Researcher: The target is hydroxyquinol 1,2-dioxygenase: MTVAYQTRFGSLKHYEKGHVEPIDDDVRHYAFSNCFEIASISRPYEKVVFGQNQIYVLETLRAEGTSPWYTCAHDEFALVMDGDVEVHLVQLDASQTVADKEKNGAVLVKGEPQGRKMGWMKLSRGHQGLLPKNTAYQFRSAGDPGVIVLQSCKGELSVEKWTEICQAH

The starting minibinder is: SILTMKSVIDKEFYTEEELERMIEKSIQFGQLLYDLLRKRFGDSIEMIVRIDEDGGDVDITIIIR

Folding the sequences together gives this model.
């Protein structure tokens, strides 16, 4: 019997309760079932681990207001799951890039980004954008809060809230 | 269930080299999500990647049967 597939949309206002699923009984290999639940209890722009394997991390961010400027020694990738989010980019001068090219994950840019202004792009639900290495990026959400999922590597700004989210059910 | 992700490519915003890296990163993102879901759903899951090289669009569709 063939079952028709339909896209299901969640949002911060209308999401189903989720849970956390450890994979292969490895606490560093897990996924949450619902990024909107994570975003609903997060502070703006906390980079909360949504899922990870031992190489990469998926982080959920509540997009509300203007984020700090971030930069990373490797490419990152953003997907907007809810709302509209502007991504502003500055290709940094060498003095402001991450000195350790093997450092995982994003760090805060110290001071104002200096370099070539790349401009900005608007990402809406389902849209994806590259966050290039050695580039400062800042998210801006002027309207209702949005939800961003980032693909990155786990780093100093990554936040794990597994216990807190499970206990808040 | 079907998840479809679509890149919004601004060719005047990104260099050609950055567009190539965007495609690679989109595939990595899809593969990470697929690997996480495959361990849960086994052979019930399929990932389809479509790349429009002229337009620079990348669509990743994940199907759970």
């Amino acid at each position: 019997m063939t079952v028709a597939y339909q896209t299901r949309f969640g949002s911060l206002k209308h999401y189903e309760k989720g849970h956390v699923e450890p994979i292969d009984d490895d606490v560093r290999h897990y996924a949450f079932s619902n990024c909107f639940e994570i975003a609903s209890i997060s502070r703006p722009y906390e980079k909360v681990v949504f899922g990870q394997n031992q190489i990469y991390v998926l982080e959920t961010l509540r997009a509300e207001g203007t984020s700090p400027w971030y930069t990373c020694a490797h490419d990152e990738f953003a997907l907007v799951m809810d709302g509209d989010v502007e991504v502003h980019l500055v290709q940094l001068d060498a003095s402001q890039t991450v000195a350790d090219k093997e450092k995982n994950g994003a760090v805060l840019v110290k001071g104002e980004p200096q370099g070539r202004k790349m401009g900005w792009m608007k990402l809406s639900r389902g849209h994806q954008g590259l966050l290039p290495k050695n580039t400062a990026y800042q998210f801006r959400s002027a309207g209702d809060p949005g939800v961003i999922v980032l693909q990155s590597c786990k780093g100093e700004l990554s936040v794990e809230k597994w216990t807190e989210i499970c206990q808040a059910h | 269930s079907i998840l479809t992700m679509k890149s919004v490519i601004d060719k005047e915003f990104y260099t050609e080299e950055e567009l190539e890296r965007m495609i690679e990163k989109s595939i990595q993102f899809g593969q990470l999500l697929y690997d996480l879901l495959r361990k849960r759903f086994g052979d019930s899951i399929e990932m389809i990647v479509r790349i429009d090289e002229d337009g620079g669009d990348v669509d990743i569709t994940i199907i759970i049967r």

How does it sit?

Modeller: The structures are predicted, and every effect on binding is a computed judgment of the interface, not a measurement. The binder's first strand pairs with the backbone of target Gly126 and Gln128. Its loop residues Phe13 and Tyr14 lie against target Met121, and its helix crosses a hydrophobic surface formed by target Leu58, Phe77 and Leu79.

Researcher: What happens with Phe13 to Tyr and Ile64 to Leu in the binder?

Modeller: The pair is predicted to be deleterious. Phe13 rests against target Leu89 and Met118 through Met121, Ile64 has no consistent contact, and the candidate cannot be placed reliably. An added hydroxyl may suit that nonpolar patch poorly.

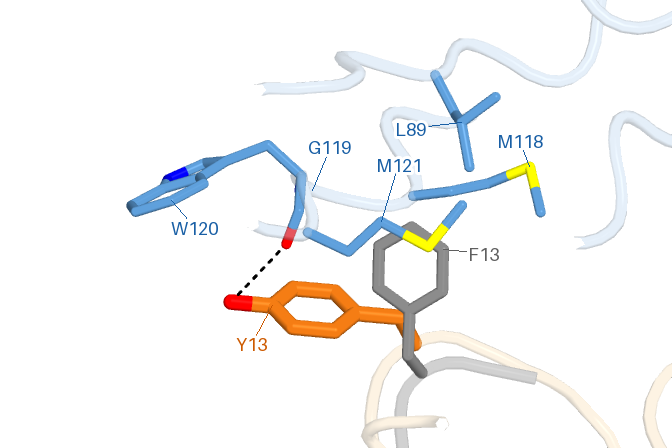
Phe13 to Tyr, with the old side chain gray, the new one orange, and target Leu89 and Met118 through Met121 blue. Only one of the repeated predictions is pictured each time, with dashes for its possible hydrogen bonds; the text goes by what most predictions agree on, which may be fewer bonds.

Researcher: And Phe13 to His with Phe29 to Val?

Modeller: Against the start, this is computed to be unfavorable, and no dependable pose emerges. Histidine is more polar, and valine may be too short to reach target Leu58, Phe77 and Leu79 as Phe29 does.

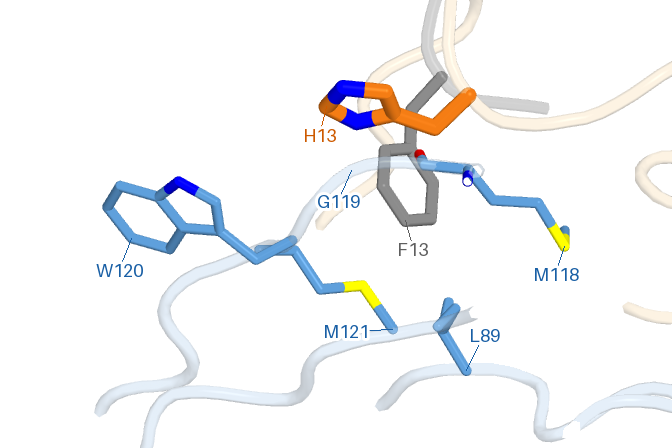
Phe13 to His beside target Leu89, Met118, Trp120 and Met121.

Researcher: What about Phe13 to Ile, Lys25 to Met and Leu36 to Met?

Modeller: Together they are predicted to be beneficial and become the running best. Ile13 keeps target Met118, Trp120 and Met121, while Met36 trades target Gly51 for Ile23 and Leu58. Met25 loses lysine's hydrogen bonds but retains its packing, perhaps avoiding a buried charge beside target Phe77 and Leu130.

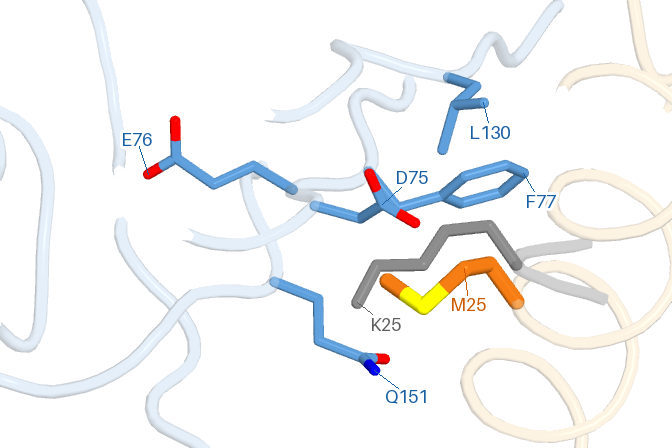
Lys25 to Met beside target Asp75, Phe77, Leu130 and Gln151.

Researcher: Tyr14 to Met with Val49 to Tyr?

Modeller: That candidate is computed to be unfavorable. Tyr14 hydrogen-bonds to the backbone of target Leu130 and packs between Met121 and Pro132; methionine only grazes them and loses the bond. Binder position 49 stays off the interface, so Tyr14 is probably the costly loss.

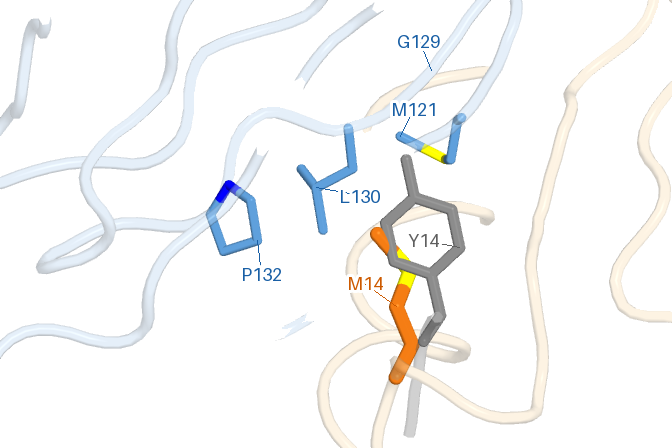
Tyr14 to Met beside target Met121, Leu130 and Pro132.

Researcher: How about Val8 to Tyr, Glu18 to Val and Ser26 to Asn?

Modeller: They are predicted to be deleterious. The original residues touch target His127, Pro132 and Phe77 respectively, but the new placement is too uncertain to show which substitution matters.

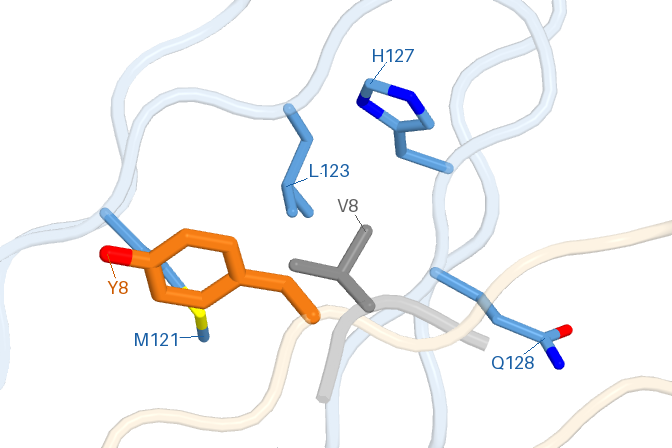
Val8 to Tyr beside target Met121, Leu123, His127 and Gln128.

Researcher: Ile2 to Thr with Glu18 to Met?

Modeller: This pair is computed to be favorable and carries forward. Thr2 stays on target Tyr5 and adds a backbone hydrogen bond to target Thr7. Met18 keeps target Pro132 and reaches Met118, nonpolar neighbors that plausibly prefer methionine to a carboxylate.

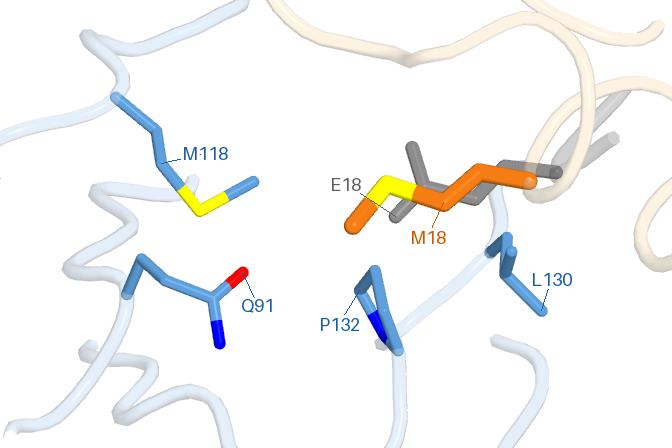
Glu18 to Met beside target Gln91, Met118, Leu130 and Pro132.

Researcher: What do Phe29 to Leu and Asp35 to Glu do?

Modeller: They are predicted to be beneficial, and both are kept. Leu29 holds target Phe77, Leu79 and Gln151 while giving up Leu58 and Val149, and Glu35 newly brushes target Asn53. Binder Met25 gains target Tyr56, so the smaller leucine may let the helix settle differently.

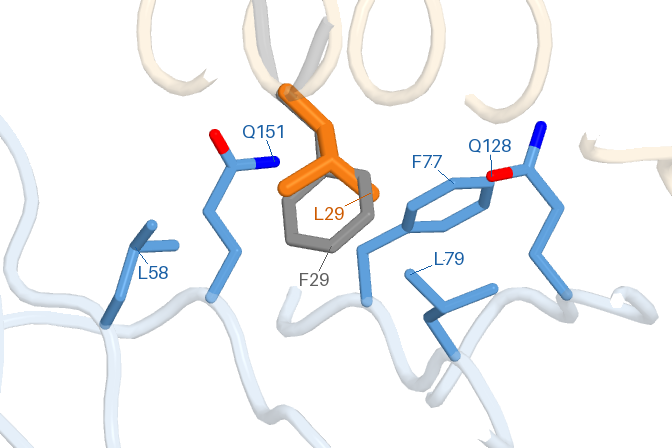
Phe29 to Leu near target Leu58, Phe77 and Leu79, with the old binder overlaid on the new pose.

Researcher: Ser1 to Ala, Leu37 to Met and Phe41 to Ala?

Modeller: The combination is computed to be strongly unfavorable. The binder shifts, its first residue moving from target Val27 to Tyr5. Leu37 and Phe41 both rest on target Ala31, and neither replacement does, which may unseat that end of the helix.

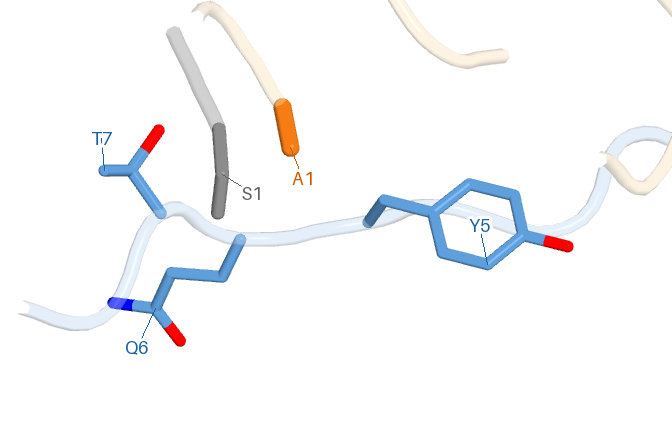
Ser1 to Ala near target Tyr5, Gln6 and Thr7, with the old binder overlaid.

Researcher: And Tyr14 to Gln, Arg21 to Asn and Leu33 to Asp?

Modeller: These are predicted to be highly deleterious, leaving no credible pose. They remove the Tyr14 ring and Arg21's salt bridge to target Asp75. They also put a charge where Leu33 meets target Phe32 and Leu58, a likely desolvation cost.

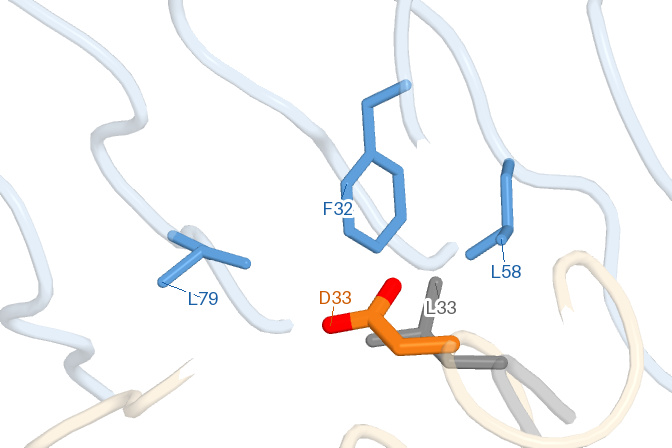
Leu33 to Asp near target Phe32, Leu58 and Leu79, laid onto the earlier pose.

Researcher: Gln28 to Asn with Phe41 to Leu?

Modeller: This is computed to be unfavorable. Asn28 adds a hydrogen bond to the existing contact with target Tyr56, but the binder moves and Leu41 loses target Ala31. The new bond apparently fails to compensate.

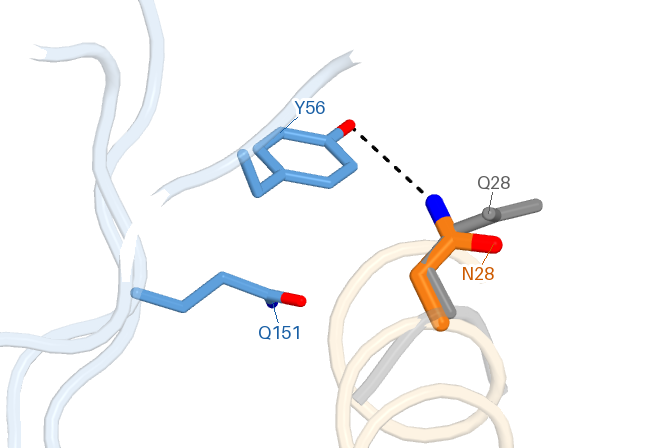
Gln28 to Asn near target Tyr56 and Gln151, with the old binder overlaid.

Researcher: What about Ser7 to Leu and Arg21 to Tyr?

Modeller: The effect is predicted to be strongly deleterious. Ser7's hydrogen bond to target Gln128 and Arg21's salt bridge to target Asp75 give way to simple packing. Leu7 also reaches target Phe77 as binder Met22 leaves it, suggesting that crowding displaces the helix.

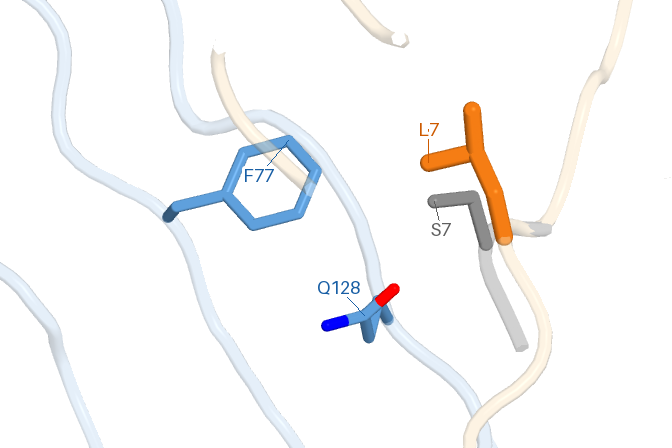
Ser7 to Leu beside target Phe77 and Gln128.

Researcher: Glu16 to Asp, Leu29 to Lys, Asp59 to Trp and Ile64 to Phe?

Modeller: That set is computed to be very unfavorable. In a shifted pose, Lys29 hydrogen-bonds to target Gln128 and Gln151 but abandons Phe77 and Leu79, probably a poor setting for a charge. Phe64 loses target Val27, while binder positions 16 and 59 remain off the interface.

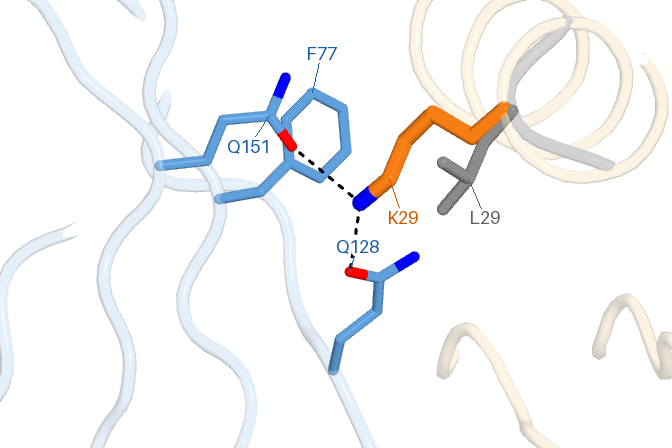
Leu29 to Lys near target Phe77, Gln128 and Gln151, with the old binder overlaid.

Researcher: How do Ser26 to Ile, Gln28 to His and Asp57 to Ala fare?

Modeller: They are predicted to be markedly deleterious. Ile26 stays on target Phe77 without serine's hydrogen bond to Gln128, His28 gains a bond to target Tyr56, and binder position 57 makes no lasting contact. The binder moves, possibly because isoleucine needs more room.

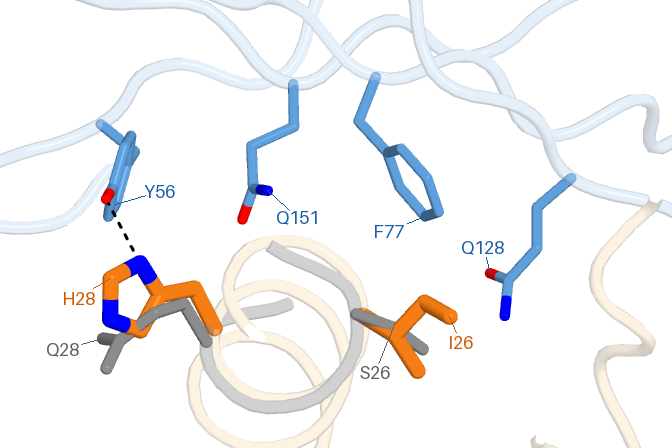
Ser26 to Ile and Gln28 to His near target Tyr56, Phe77 and Gln128, with the old binder overlaid.

Researcher: Ser7 to Thr, Ser26 to Ala, Leu32 to Met and Gly55 to Ser?

Modeller: This candidate is computed to be favorable and becomes the running best. The pose changes and both serine hydrogen bonds to target Gln128 disappear, so they seem dispensable. Ala26 keeps target Phe77, and Ser55 stays clear. Met32 adds target Gln52 and Tyr56 to Asn53 and Leu58, and that broader packing may contribute.

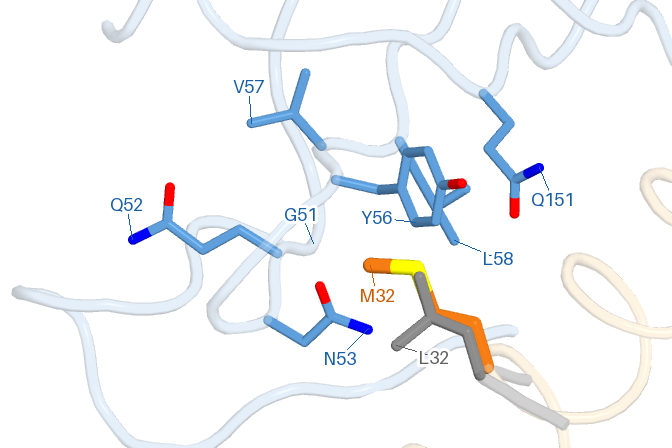
Leu32 to Met near target Gln52, Asn53, Tyr56 and Leu58, with the old binder overlaid.

Researcher: Tyr14 to Leu, Ala26 to Leu and Leu37 to Val?

Modeller: Those are predicted to be strongly deleterious, with the placement unresolved. Leu14 cannot supply tyrosine's hydrogen bond to target Leu130, and Leu26 may crowd target Phe77. Leu37 has no consistent contact in the running best.

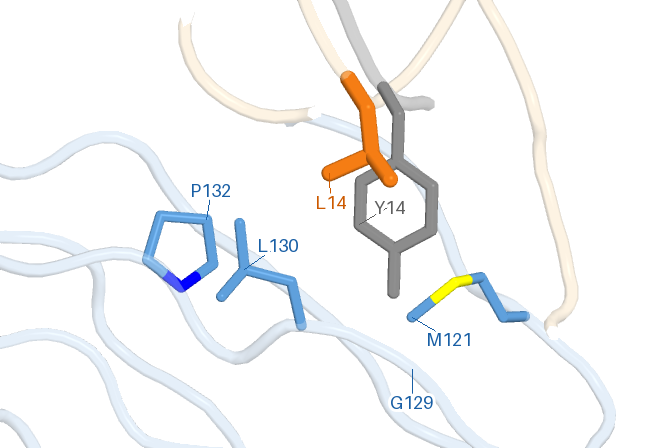
Tyr14 to Leu beside target Met121, Leu130 and Pro132.

Researcher: And Met22 to Leu with Leu37 to Ala?

Modeller: The pair is computed to be highly unfavorable. Leu22 touches target Phe77 and Leu130 just as methionine does, and neither Leu37 nor Ala37 steadily engages the target. The contacts do not explain this result.

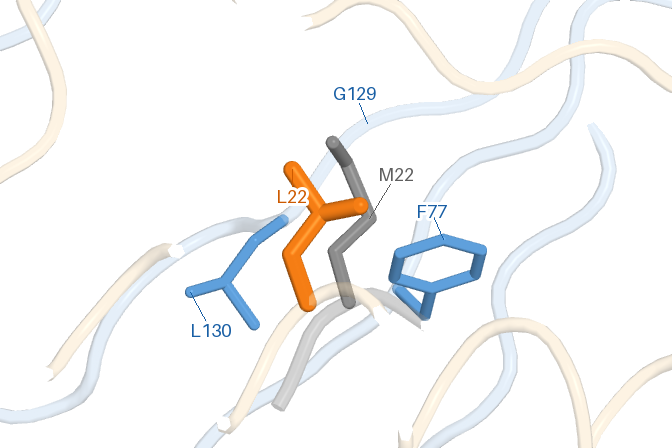
Met22 to Leu beside target Phe77, Gly129 and Leu130.

Researcher: Tyr14 to Ala, Leu29 to Met and Leu37 to Arg?

Modeller: This is predicted to be severely deleterious, and no trustworthy pose results. Alanine removes the ring covering target Met121 and Leu130, but Met29 could also disturb packing at target Phe77, and Arg37 adds a charge. Their effects cannot be separated.

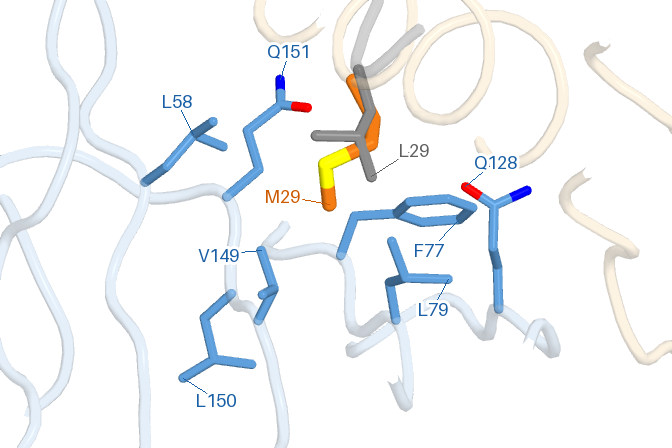
Leu29 to Met beside target Leu58, Phe77, Leu79 and Gln151.

Researcher: What about Arg21 to Ser, Lys39 to Glu and Ser44 to Arg?

Modeller: The set is predicted to be beneficial and is retained. Ser21 replaces the salt bridge to target Asp75 with a hydrogen bond, so a positive charge seems unnecessary there. Arg44 gains a contact with target Pro22, while binder position 39 has no steady partner before or after.

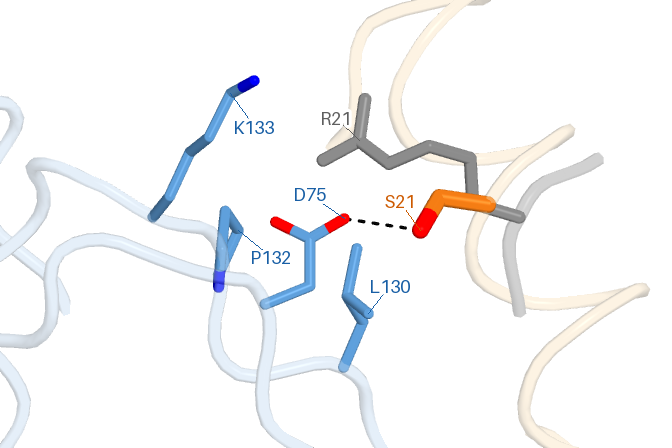
Arg21 to Ser beside target Asp75, Pro132 and Lys133.

Researcher: Thr2 to Tyr, Ile13 to Phe and Ile64 to Ser?

Modeller: They are computed to be strongly unfavorable. Where Thr2 only skims target Phe9, Tyr2 pairs with the backbone of target Gln6 and Arg8. However, Phe13 exchanges target Met121 for Leu89, and Ser64 loses target Thr7. Those losses may outweigh the new bonds.

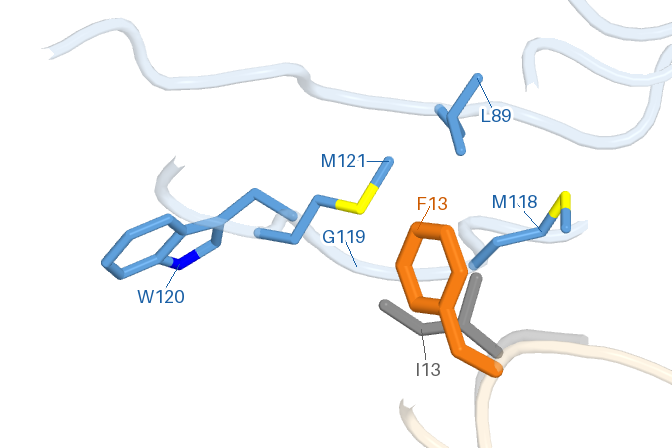
Ile13 to Phe beside target Leu89, Met118, Trp120 and Met121.

Researcher: Which design is best overall?

Modeller: The one that adds Ser21, Glu39 and Arg44 is predicted to be far better than the start, with a confidently modelled interface. Its sequence is: STLTMKTVIDKEIYTEEMLESMIEMAIQLGQMLYEMLRERFGDRIEMIVRIDEDSGDVDITIIIR

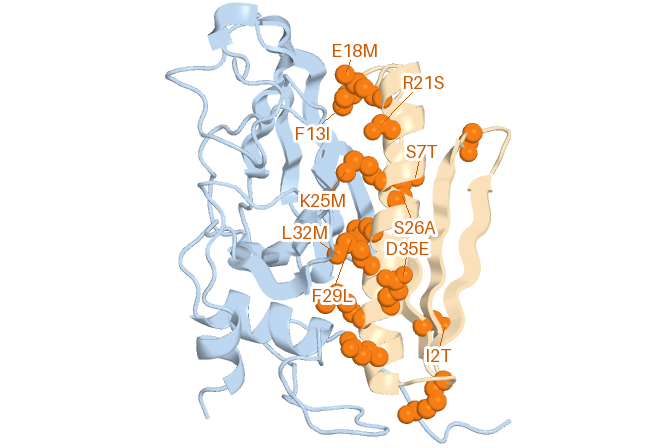
The final complex, with the target pale blue, the binder pale orange, and side chains that differ from the start as orange spheres.

Researcher: What does this target want from a binder?

Modeller: The substitutions come in groups, so individual preferences are inferences. The predictions favor a strand whose Lys6 and Val8 pair with the target backbone around Gln128. In the following loop they favor Ile13 against target Met118 through Met121, and Tyr14, which offers target Leu130 both a ring and a hydrogen bond.

Along the helix, they favor flexible or moderately sized nonpolar side chains: Met18 by target Pro132, Met22, Met25 and Leu29 around target Phe77, Met32 by target Tyr56, Met36 by target Phe50, and Leu33 and Leu37 on target Phe32. Binder position 26 appears to need something small, such as alanine, and Ser21 suffices opposite target Asp75.

They disfavor candidates that replace binder Tyr14, Leu37 or Phe41, put polar rings at position 13, add bulk at 7, 8 or 26, or place charges at 29 or 33. Overall, they favor preserving the hydrophobic fit over trading it for extra hydrogen bonds.